# Antibody Fv variants against a Streptomyces anti-sigma factor antagonist

Target, the Streptomyces anti-sigma factor antagonist: MSTNDEQGWLRVTQTCRSGVTVITVRGEIDHDTAGPLRLALSAAGDEAVPRVVVDLSGVTFMDSSGLNTFLTAYARFSEAGGWLRLAGPQGSPLRTLRLLGMATVLRCSATVDEALAE

Starting Fv, numbered sequentially along each chain: VH: EVQLVQSGAEVKKPGESLKISCKGSGYTFTDFMMGWVRQMPGKGLEWMGDIFPEPLFATYSEKFKVQVTISADKSISTAYLQWSSLKASDTAMYYCARININFGDDPYAVLDYWGQGTLVTVSS VL: DIVMTQTPLSLSVTPGQPASISCRSSQSLLDEDGDIVFHWYLQKPGQSPQLLIYKVSNRASGVPDRFSGSGSGTDFTLKISRVEAEDVGVYYCSQITAGKITFGQGTKVEIK

Modelled complex:
């Protein structure tokens, strides 16, 4: 049985809190692993006015394809009158967001509760 | 193998519009940012801004934010720099450069490949 | 915006002699994790710029051992241990912080 030891892994779950979809992500986000996240964001975007928080507290790595995924969802949700917010980035994902000035654009908060408080 | 090929030199008059191009090849265009850098005659390099080609998300230097528009067409792997109304002070060499943020585990944000430059001359 | 200041702006060097170029940032380039995104580029006469040194001290592919970079915080240095004719051109430092890139003014290196 083959393992995924030659590349990262990603687990995505979601809940709904007061009309806001909370997508929780664990693992590494890159071109090879981002499929489940893209699917979750695509499904959330099918709402008439999508309001989404992505919890990144369990994410250990994120590259530019991960950023593209969030920027794509951000643009789509904003066009529909909704929003996308990121919560809890740390380590490498946080450094990438800050390096490119995206922590402000994607409204990064330290916690999901802060992202939900508006 | 990575190549950035820019459109040819331009001679324009003040008040005219202009759109110059930078075509990337030898890599997956949407996996990298594309930056624009100005070099005025006898002067140094100035970052003007850059773009993610997907989903067309641009960031600008404050100096150039209202002066130019940066765009891209991913279907032909091409980035653009555009003026709605040129000024004589826009006379310069303009470079595109690929911005690589996929270095190992740490982002580096290097301009690793550069186009050949497009000379824009604006004179009445 | 972060201002990058290079000294000297022009340098005339006898072949085989060392050269040193300084770049100072208007504020510390250290991020919260102690990392610095600071690079050196070389623009040879009539050519586009090319990456020379990335992340302070790492030579780009094909760059000879005679080039070395060092520094931290606000003060950075590029050294050429023995200048050769092919090293003529303008050297630029650069940084990126919060999605904004700035370059130094450039240091023109010529051979006497």
């Amino acid at each position: 049985m083959s393992t995924n030891d030659e590349q990262g892994w990603l687990r995505v779950t979601q809940t709904c809190r007061s009309g806001v979809t909370v997508i929780t992500v664990r693992g590494e986000i890159d071109h090879d692993t981002a499929g489940p996240l893209r699917l979750a964001l695509s499904a959330a975007g099918d709402e008439a006015v999508p309001r989404v928080v992505v919890d990144l507290s369990g994410v250990t790595f994120m590259d530019s394809s991960g950023l593209n995924t969030f920027l794509t969802a951000y643009a789509r949700f904003s066009e529909a009158g909704g929003w996308l917010r990121l919560a809890g980035p740390q380590g490498s994902p946080l450094r990438t967001l800050r390096l490119l000035g995206m922590a402000t654009v994607l409204r990064c908060s330290a916690t999901v509760d802060e992202a939900l408080a508006e | 193998e990575v190549q950035l090929v820019q459109s040819g030199a331009e001679v324009k008059k003040p008040g005219e519009s202009l759109k110059i191009s930078c075509k990337g090849s030898g890599y997956t265009f949407t996996d990298f940012m594309m930056g624009w850098v100005r070099q005025m005659p006898g002067k140094g390099l100035e970052w003007m801004g850059d773009i993610f080609p997907e989903p067309l998300f641009a960031t600008y230097s404050e100096k150039f934010k209202v002066q130019v528009t940066i765009s891209a067409d991913k279907s032909i792997s091409t980035a653009y720099l555009q003026w709605s109304s040129l000024k004589a002070s826009d006379t310069a060499m303009y470079y595109c450069a690929r911005i690589n943020i996929n270095f190992g585990d740490d982002p580096y944000a290097v301009l690793d490949y550069w186009g050949q430059g497009t000379l824009v001359t604006v004179s009445s | 915006d972060i201002v990058m200041t290079q000294t000297p702006l022009s340098l005339s060097v006898t072949p085989g002699q060392p050269a040193s170029i300084s770049c100072r940032s208007s504020q510390s380039l250290l991020d919260e994790d102690g990392d610095i995104v600071f690079h050196w580029y070389l623009q040879k006469p009539g050519q586009s710029p090319q990456l020379l040194i990335y992340k302070v001290s790492n030579r780009a592919s094909g760059v000879p051992d005679r080039f070395s970079g060092s520094g931290s915080g606000t003060d950075f240095t590029l050294k050429i241990s023995r200048v050769e004719a092919e090293d003529v051109g303008v050297y630029y430092c650069s940084q990126i912080t919060a999605g904004k890139i700035t370059f130094g003014q450039g240091t023109k290196v010529e051979i006497k």

All structures and outcomes here were predicted by computation and assessed at the binding interface, not measured.

## 1. Heavy-chain P55S

Heavy-chain P55, in CDR-H2, rested against the target's helical residues L71 and T72. Serine was predicted to strengthen binding, and this candidate became the parent sequence. S55 kept both contacts, while neighbouring heavy-chain E54 reached target N68. Removing proline's rigid ring may have let the loop settle against the helix.

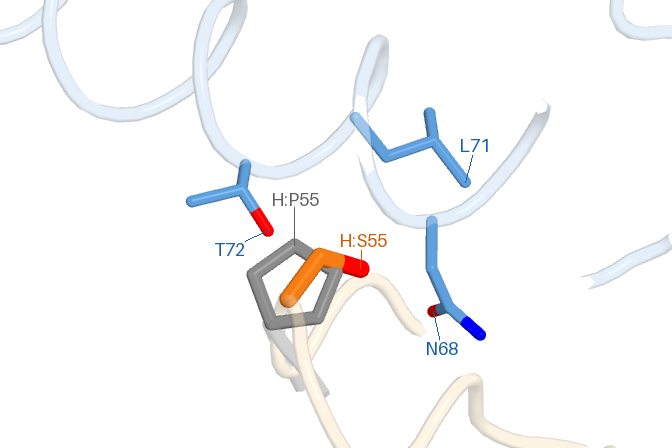
Heavy-chain P55S, with the old side chain in gray, the new one in orange, and target N68, L71 and T72 in blue. The close-ups each come from a single predicted structure, whose polar contacts are dashed; the text goes by what most predictions agree on, which may be fewer bonds.

## 2. Heavy-chain S55A and light-chain A98D

Heavy-chain S55 touched target L71 and T72, and light-chain A98, in CDR-L3, made a backbone-to-backbone hydrogen bond with target L99. Predicted binding was essentially unchanged, so the parent sequence stayed. A55 retained only L71, D98 merely grazed target R98 through G101, and light-chain D33 gained a salt bridge to target R95. Small gains and losses may have cancelled.

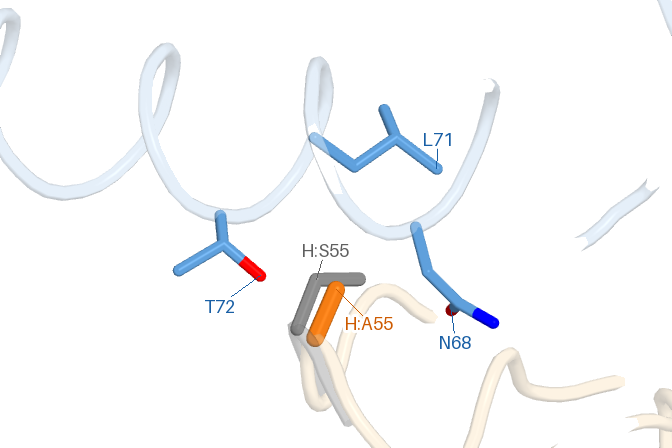
Heavy-chain S55A beside target N68, L71 and T72.

## 3. Heavy-chain S55Y and light-chain A98Y

Tyrosine replaced both heavy-chain S55, next to target L71 and T72, and light-chain A98, bonded to the backbone of target L99. This candidate was a far poorer predicted binder and was dropped. Its placement on the target was too uncertain to assign contacts. Crowding by either ring was plausible, but this pair alone could not show which.

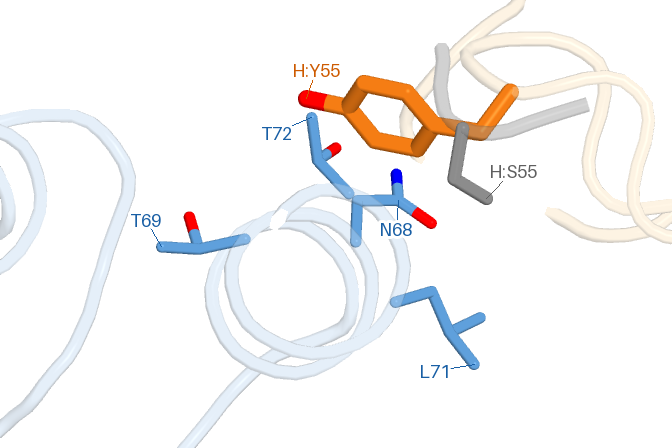
Heavy-chain S55Y with target N68, T69, L71 and T72.

## 4. Heavy-chain S55L

Leucine replaced the small serine facing target L71 and T72. The modelled interaction got weaker, and serine stayed. L55 met target N68 and L71, and heavy-chain F103 reached target D63, S64 and L67. Heavy-chain T30 and D31 lost their backbone hydrogen bonds to target N68 and S64, and heavy-chain I101 left S64. The larger side chain probably fitted only by shifting the antibody.

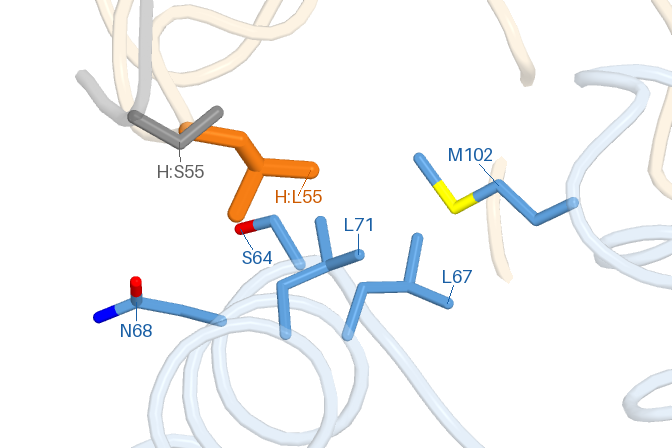
Heavy-chain S55L, with the old binder laid onto the new pose, near target S64, L67, N68, L71 and M102.

## 5. Heavy-chain S55G

This mutation removed the side chain that touched target L71 and T72. It was predicted to diminish binding and was not kept. G55 only brushed target N68 and T72. Lost packing and a looser backbone could both have contributed, suggesting that the site needed a small side chain.

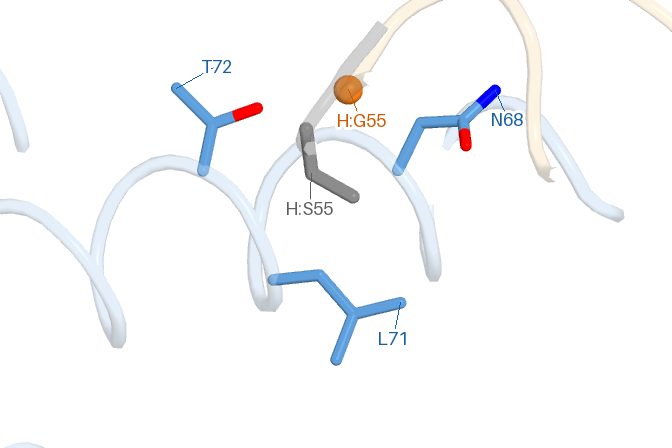
Heavy-chain S55G near target N68, L71 and T72.

## 6. Heavy-chain S55Q and P107F

Heavy-chain S55 lay against target L71 and T72, and heavy-chain P107, in CDR-H3, against target T96. The candidate was expected to be a weaker binder and was set aside.

Q55 kept serine's contacts and hydrogen-bonded to target N68 and T72, F107 met target L99 and L100, and light-chain D33 gained a salt bridge to target R95. However, heavy-chain T30 and D31 lost their backbone hydrogen bonds, and heavy-chain M33 left target L100. Either larger residue may have gained local contacts at the expense of the overall fit.

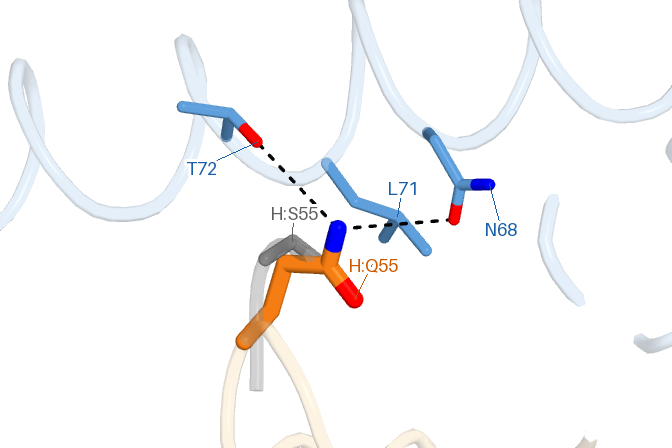
Heavy-chain S55Q with target N68, L71 and T72.

## 7. Heavy-chain S55A and light-chain A98S

These mutations removed a hydroxyl from heavy-chain S55, beside target L71 and T72, and added one to light-chain A98, bonded to target L99. The modelled interaction held level, and neither was adopted. A55 touched only L71, while S98 preserved the backbone bond. Small size seemed to matter more than the hydroxyl at heavy-chain position 55.

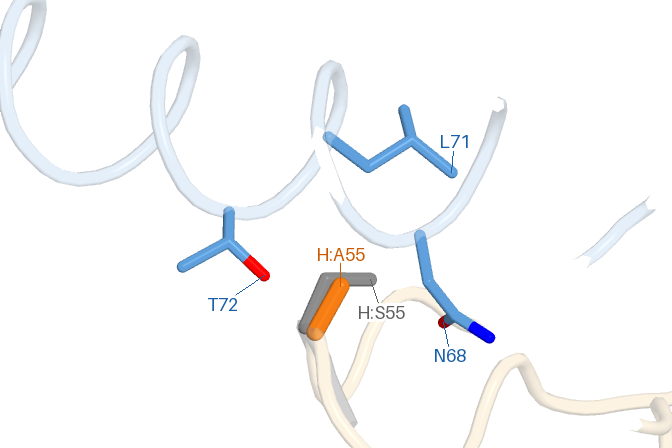
Heavy-chain S55A alongside target N68, L71 and T72.

## 8. Heavy-chain T30S and light-chain A98L

Heavy-chain T30, in CDR-H1, and light-chain A98 made backbone hydrogen bonds to target N68 and L99, respectively. The pair made little difference to predicted binding, and the parent sequence stood. Both bonds survived, and L98 added contact with target G101. Bonds made through the backbone often tolerate side-chain changes, which probably applied here.

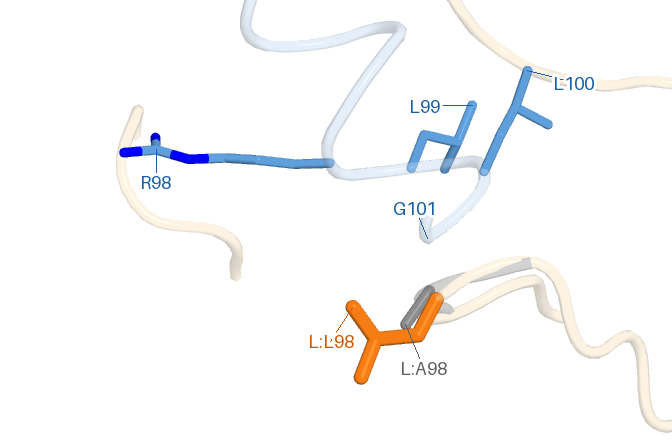
Light-chain A98L with target R98, L99, L100 and G101.

## 9. Light-chain A98Y

Light-chain A98, the backbone partner of target L99, became tyrosine with no other mutation. This candidate was expected to bind about as well as the parent sequence and was not taken forward. Y98 kept the backbone bond. That tolerance pointed to heavy-chain S55Y, alone or in combination, as the likely problem in candidate 3.

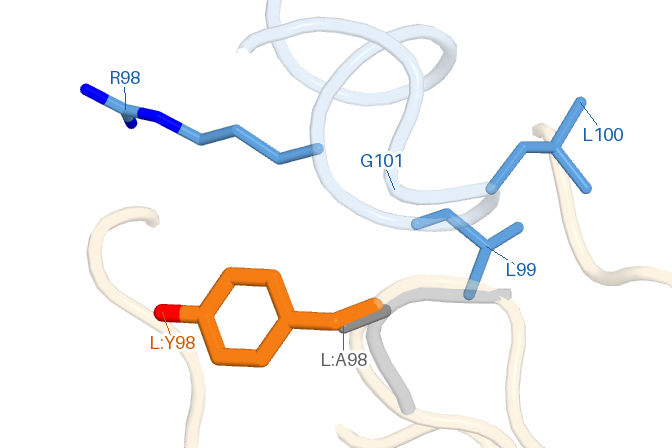
Light-chain A98Y beside target R98, L99, L100 and G101.

## 10. Heavy-chain E54I and light-chain I96N

Heavy-chain E54, in CDR-H2, touched target N68, and light-chain I96, in CDR-L3, leaned on target L99. Together the mutations were predicted to boost binding, and both entered the parent sequence.

I54 still met N68, whereas N96 scarcely reached L99. Heavy-chain F103 gained target F61, D63 and S64, while the heavy-chain T30 bond to N68, M33 contact with L100 and I101 contact with S64 disappeared. A resettling of CDR-H3 may have helped, although a partly similar shift accompanied weaker predicted binding in candidate 4. Neither mutation could be credited alone.

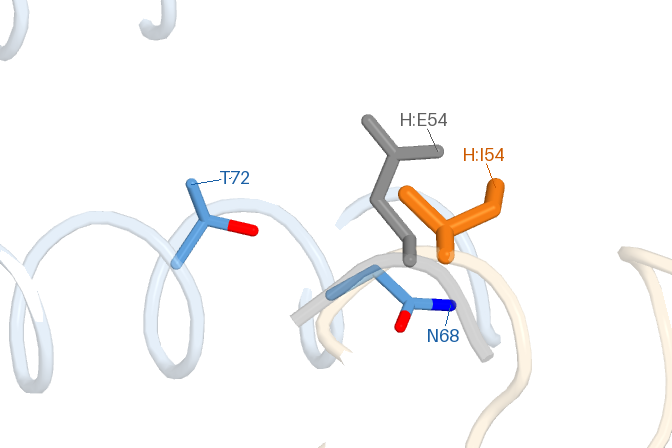
Heavy-chain E54I near target N68 and T72.

## 11. Heavy-chain S55Y and light-chain D33N

Heavy-chain S55 now touched target N68 and L71, hydrogen-bonding to N68 through both backbone and side chain. Light-chain D33, in CDR-L1, lay against target R95 and formed a salt bridge with target R98. The modelled interaction got much weaker, and both mutations were discarded.

Y55 kept only L71, and N33 only R95. Heavy-chain F52 lost target L71, heavy-chain F103 lost target F61, and light-chain E32 no longer rested against target R98. Bulk at the helix and the missing negative charge were both plausible causes.

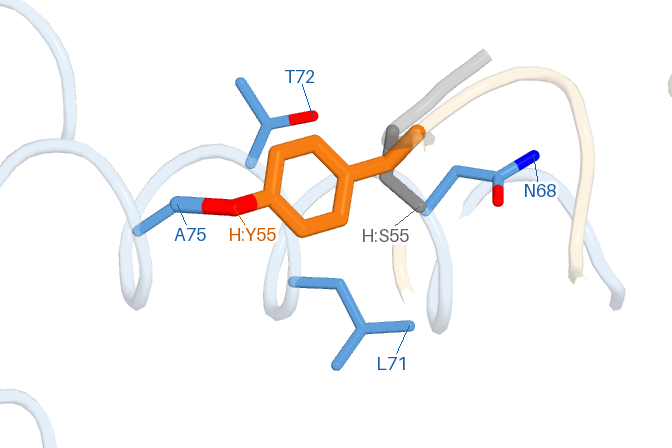
Heavy-chain S55Y with target N68, L71, T72 and A75.

## 12. Heavy-chain I54E and N100Y

Heavy-chain I54, touching target N68, returned to glutamate, while heavy-chain N100, a CDR-H3 residue without consistent target contact, became tyrosine. The result was a better predicted binder and became the parent sequence. E54 still touched N68, and Y100 likewise made no lasting contact, so the contacts did not explain the gain. Tyrosine might have supported the loop's shape, but its effect was not isolated.

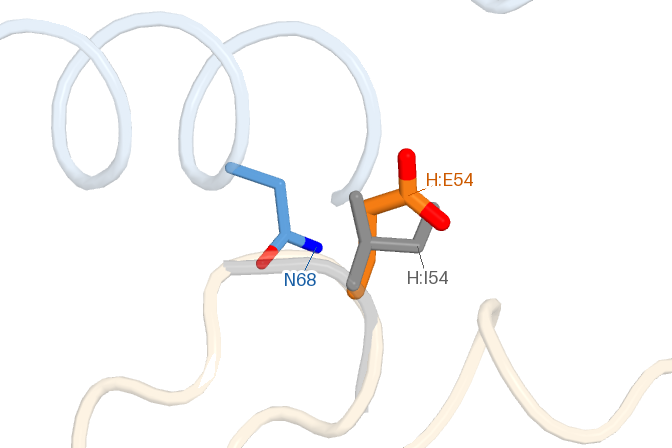
Heavy-chain I54E beside target N68.

## 13. Heavy-chain N102Y

Heavy-chain N102, in CDR-H3, made only glancing contact with target T96. Tyrosine left predicted binding about where it was and was not retained. Y102 found no steady partner on the target, though heavy-chain P107 picked up T96. Position 102 appeared to contribute little directly.

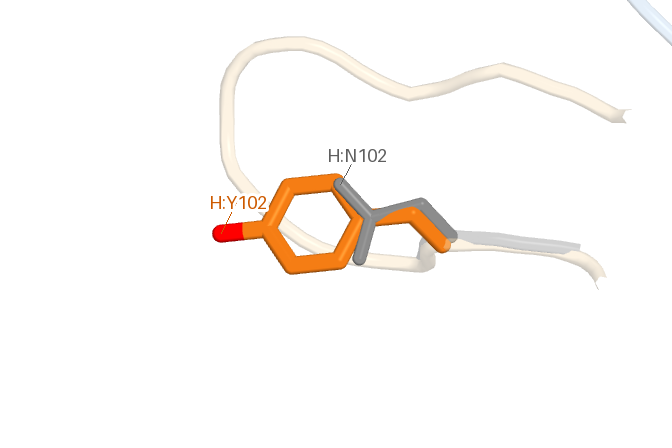
Heavy-chain N102Y, with no target residue close enough to be drawn.

## 14. Light-chain A98D

Aspartate replaced light-chain A98, still hydrogen-bonded to the backbone of target L99. The mutation was predicted neither to strengthen nor to weaken binding appreciably, so alanine stayed. D98 preserved the bond, again suggesting that this position worked mainly through its backbone.

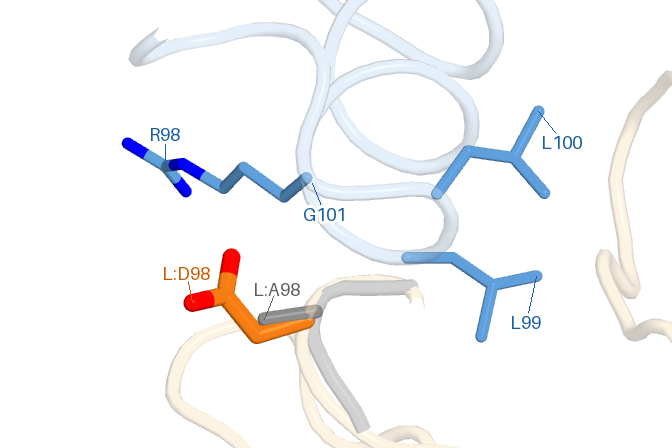
Light-chain A98D with target R98, L99, L100 and G101.

## What the predictions favored

Candidate 12 was the best overall and a far better predicted binder than the start. It carried heavy-chain P55S and N100Y and light-chain I96N, with heavy-chain E54 restored.

Its sequence: VH: EVQLVQSGAEVKKPGESLKISCKGSGYTFTDFMMGWVRQMPGKGLEWMGDIFPESLFATYSEKFKVQVTISADKSISTAYLQWSSLKASDTAMYYCARIYINFGDDPYAVLDYWGQGTLVTVSS VL: DIVMTQTPLSLSVTPGQPASISCRSSQSLLDEDGDIVFHWYLQKPGQSPQLLIYKVSNRASGVPDRFSGSGSGTDFTLKISRVEAEDVGVYYCSQNTAGKITFGQGTKVEIK

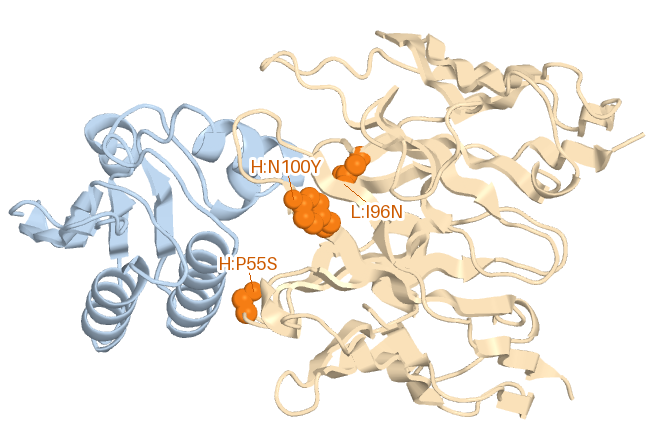
The whole final complex, with the target in pale blue, the binder in pale orange, and side chains that differ from the start as orange spheres.

In this confidently modelled interface, hydrophobic heavy-chain residues covered the target's nonpolar surface. Heavy-chain F52 met target L67, N68 and L71, and heavy-chain F57 met target L71, M102 and V105. In CDR-H3, I101 touched target L100, F103 spanned target F61, D63, S64 and T96, and D105 and P107 engaged target R95.

The light chain supplied complementary charge, with E32 and D33 pairing with target R98, and D35 with target R95. Target L99 lay against light-chain V37 and bonded to the backbones of light-chain A98 and G99. Most of these heavy-chain and light-chain positions were never varied, so their roles rested on modelled contacts.

The predictions favored keeping those aromatic and acidic side chains and, most clearly, a small residue at heavy-chain position 55. Serine suited the site beside target N68 and L71, and alanine was comparable in paired mutations. They argued against proline, glycine and leucine there, and probably glutamine and tyrosine, which appeared only in pairs. Light-chain D33N and heavy-chain P107F also warranted caution, though neither was tested alone. Light-chain position 98 tolerated small, acidic and bulky side chains, with no predicted advantage over alanine.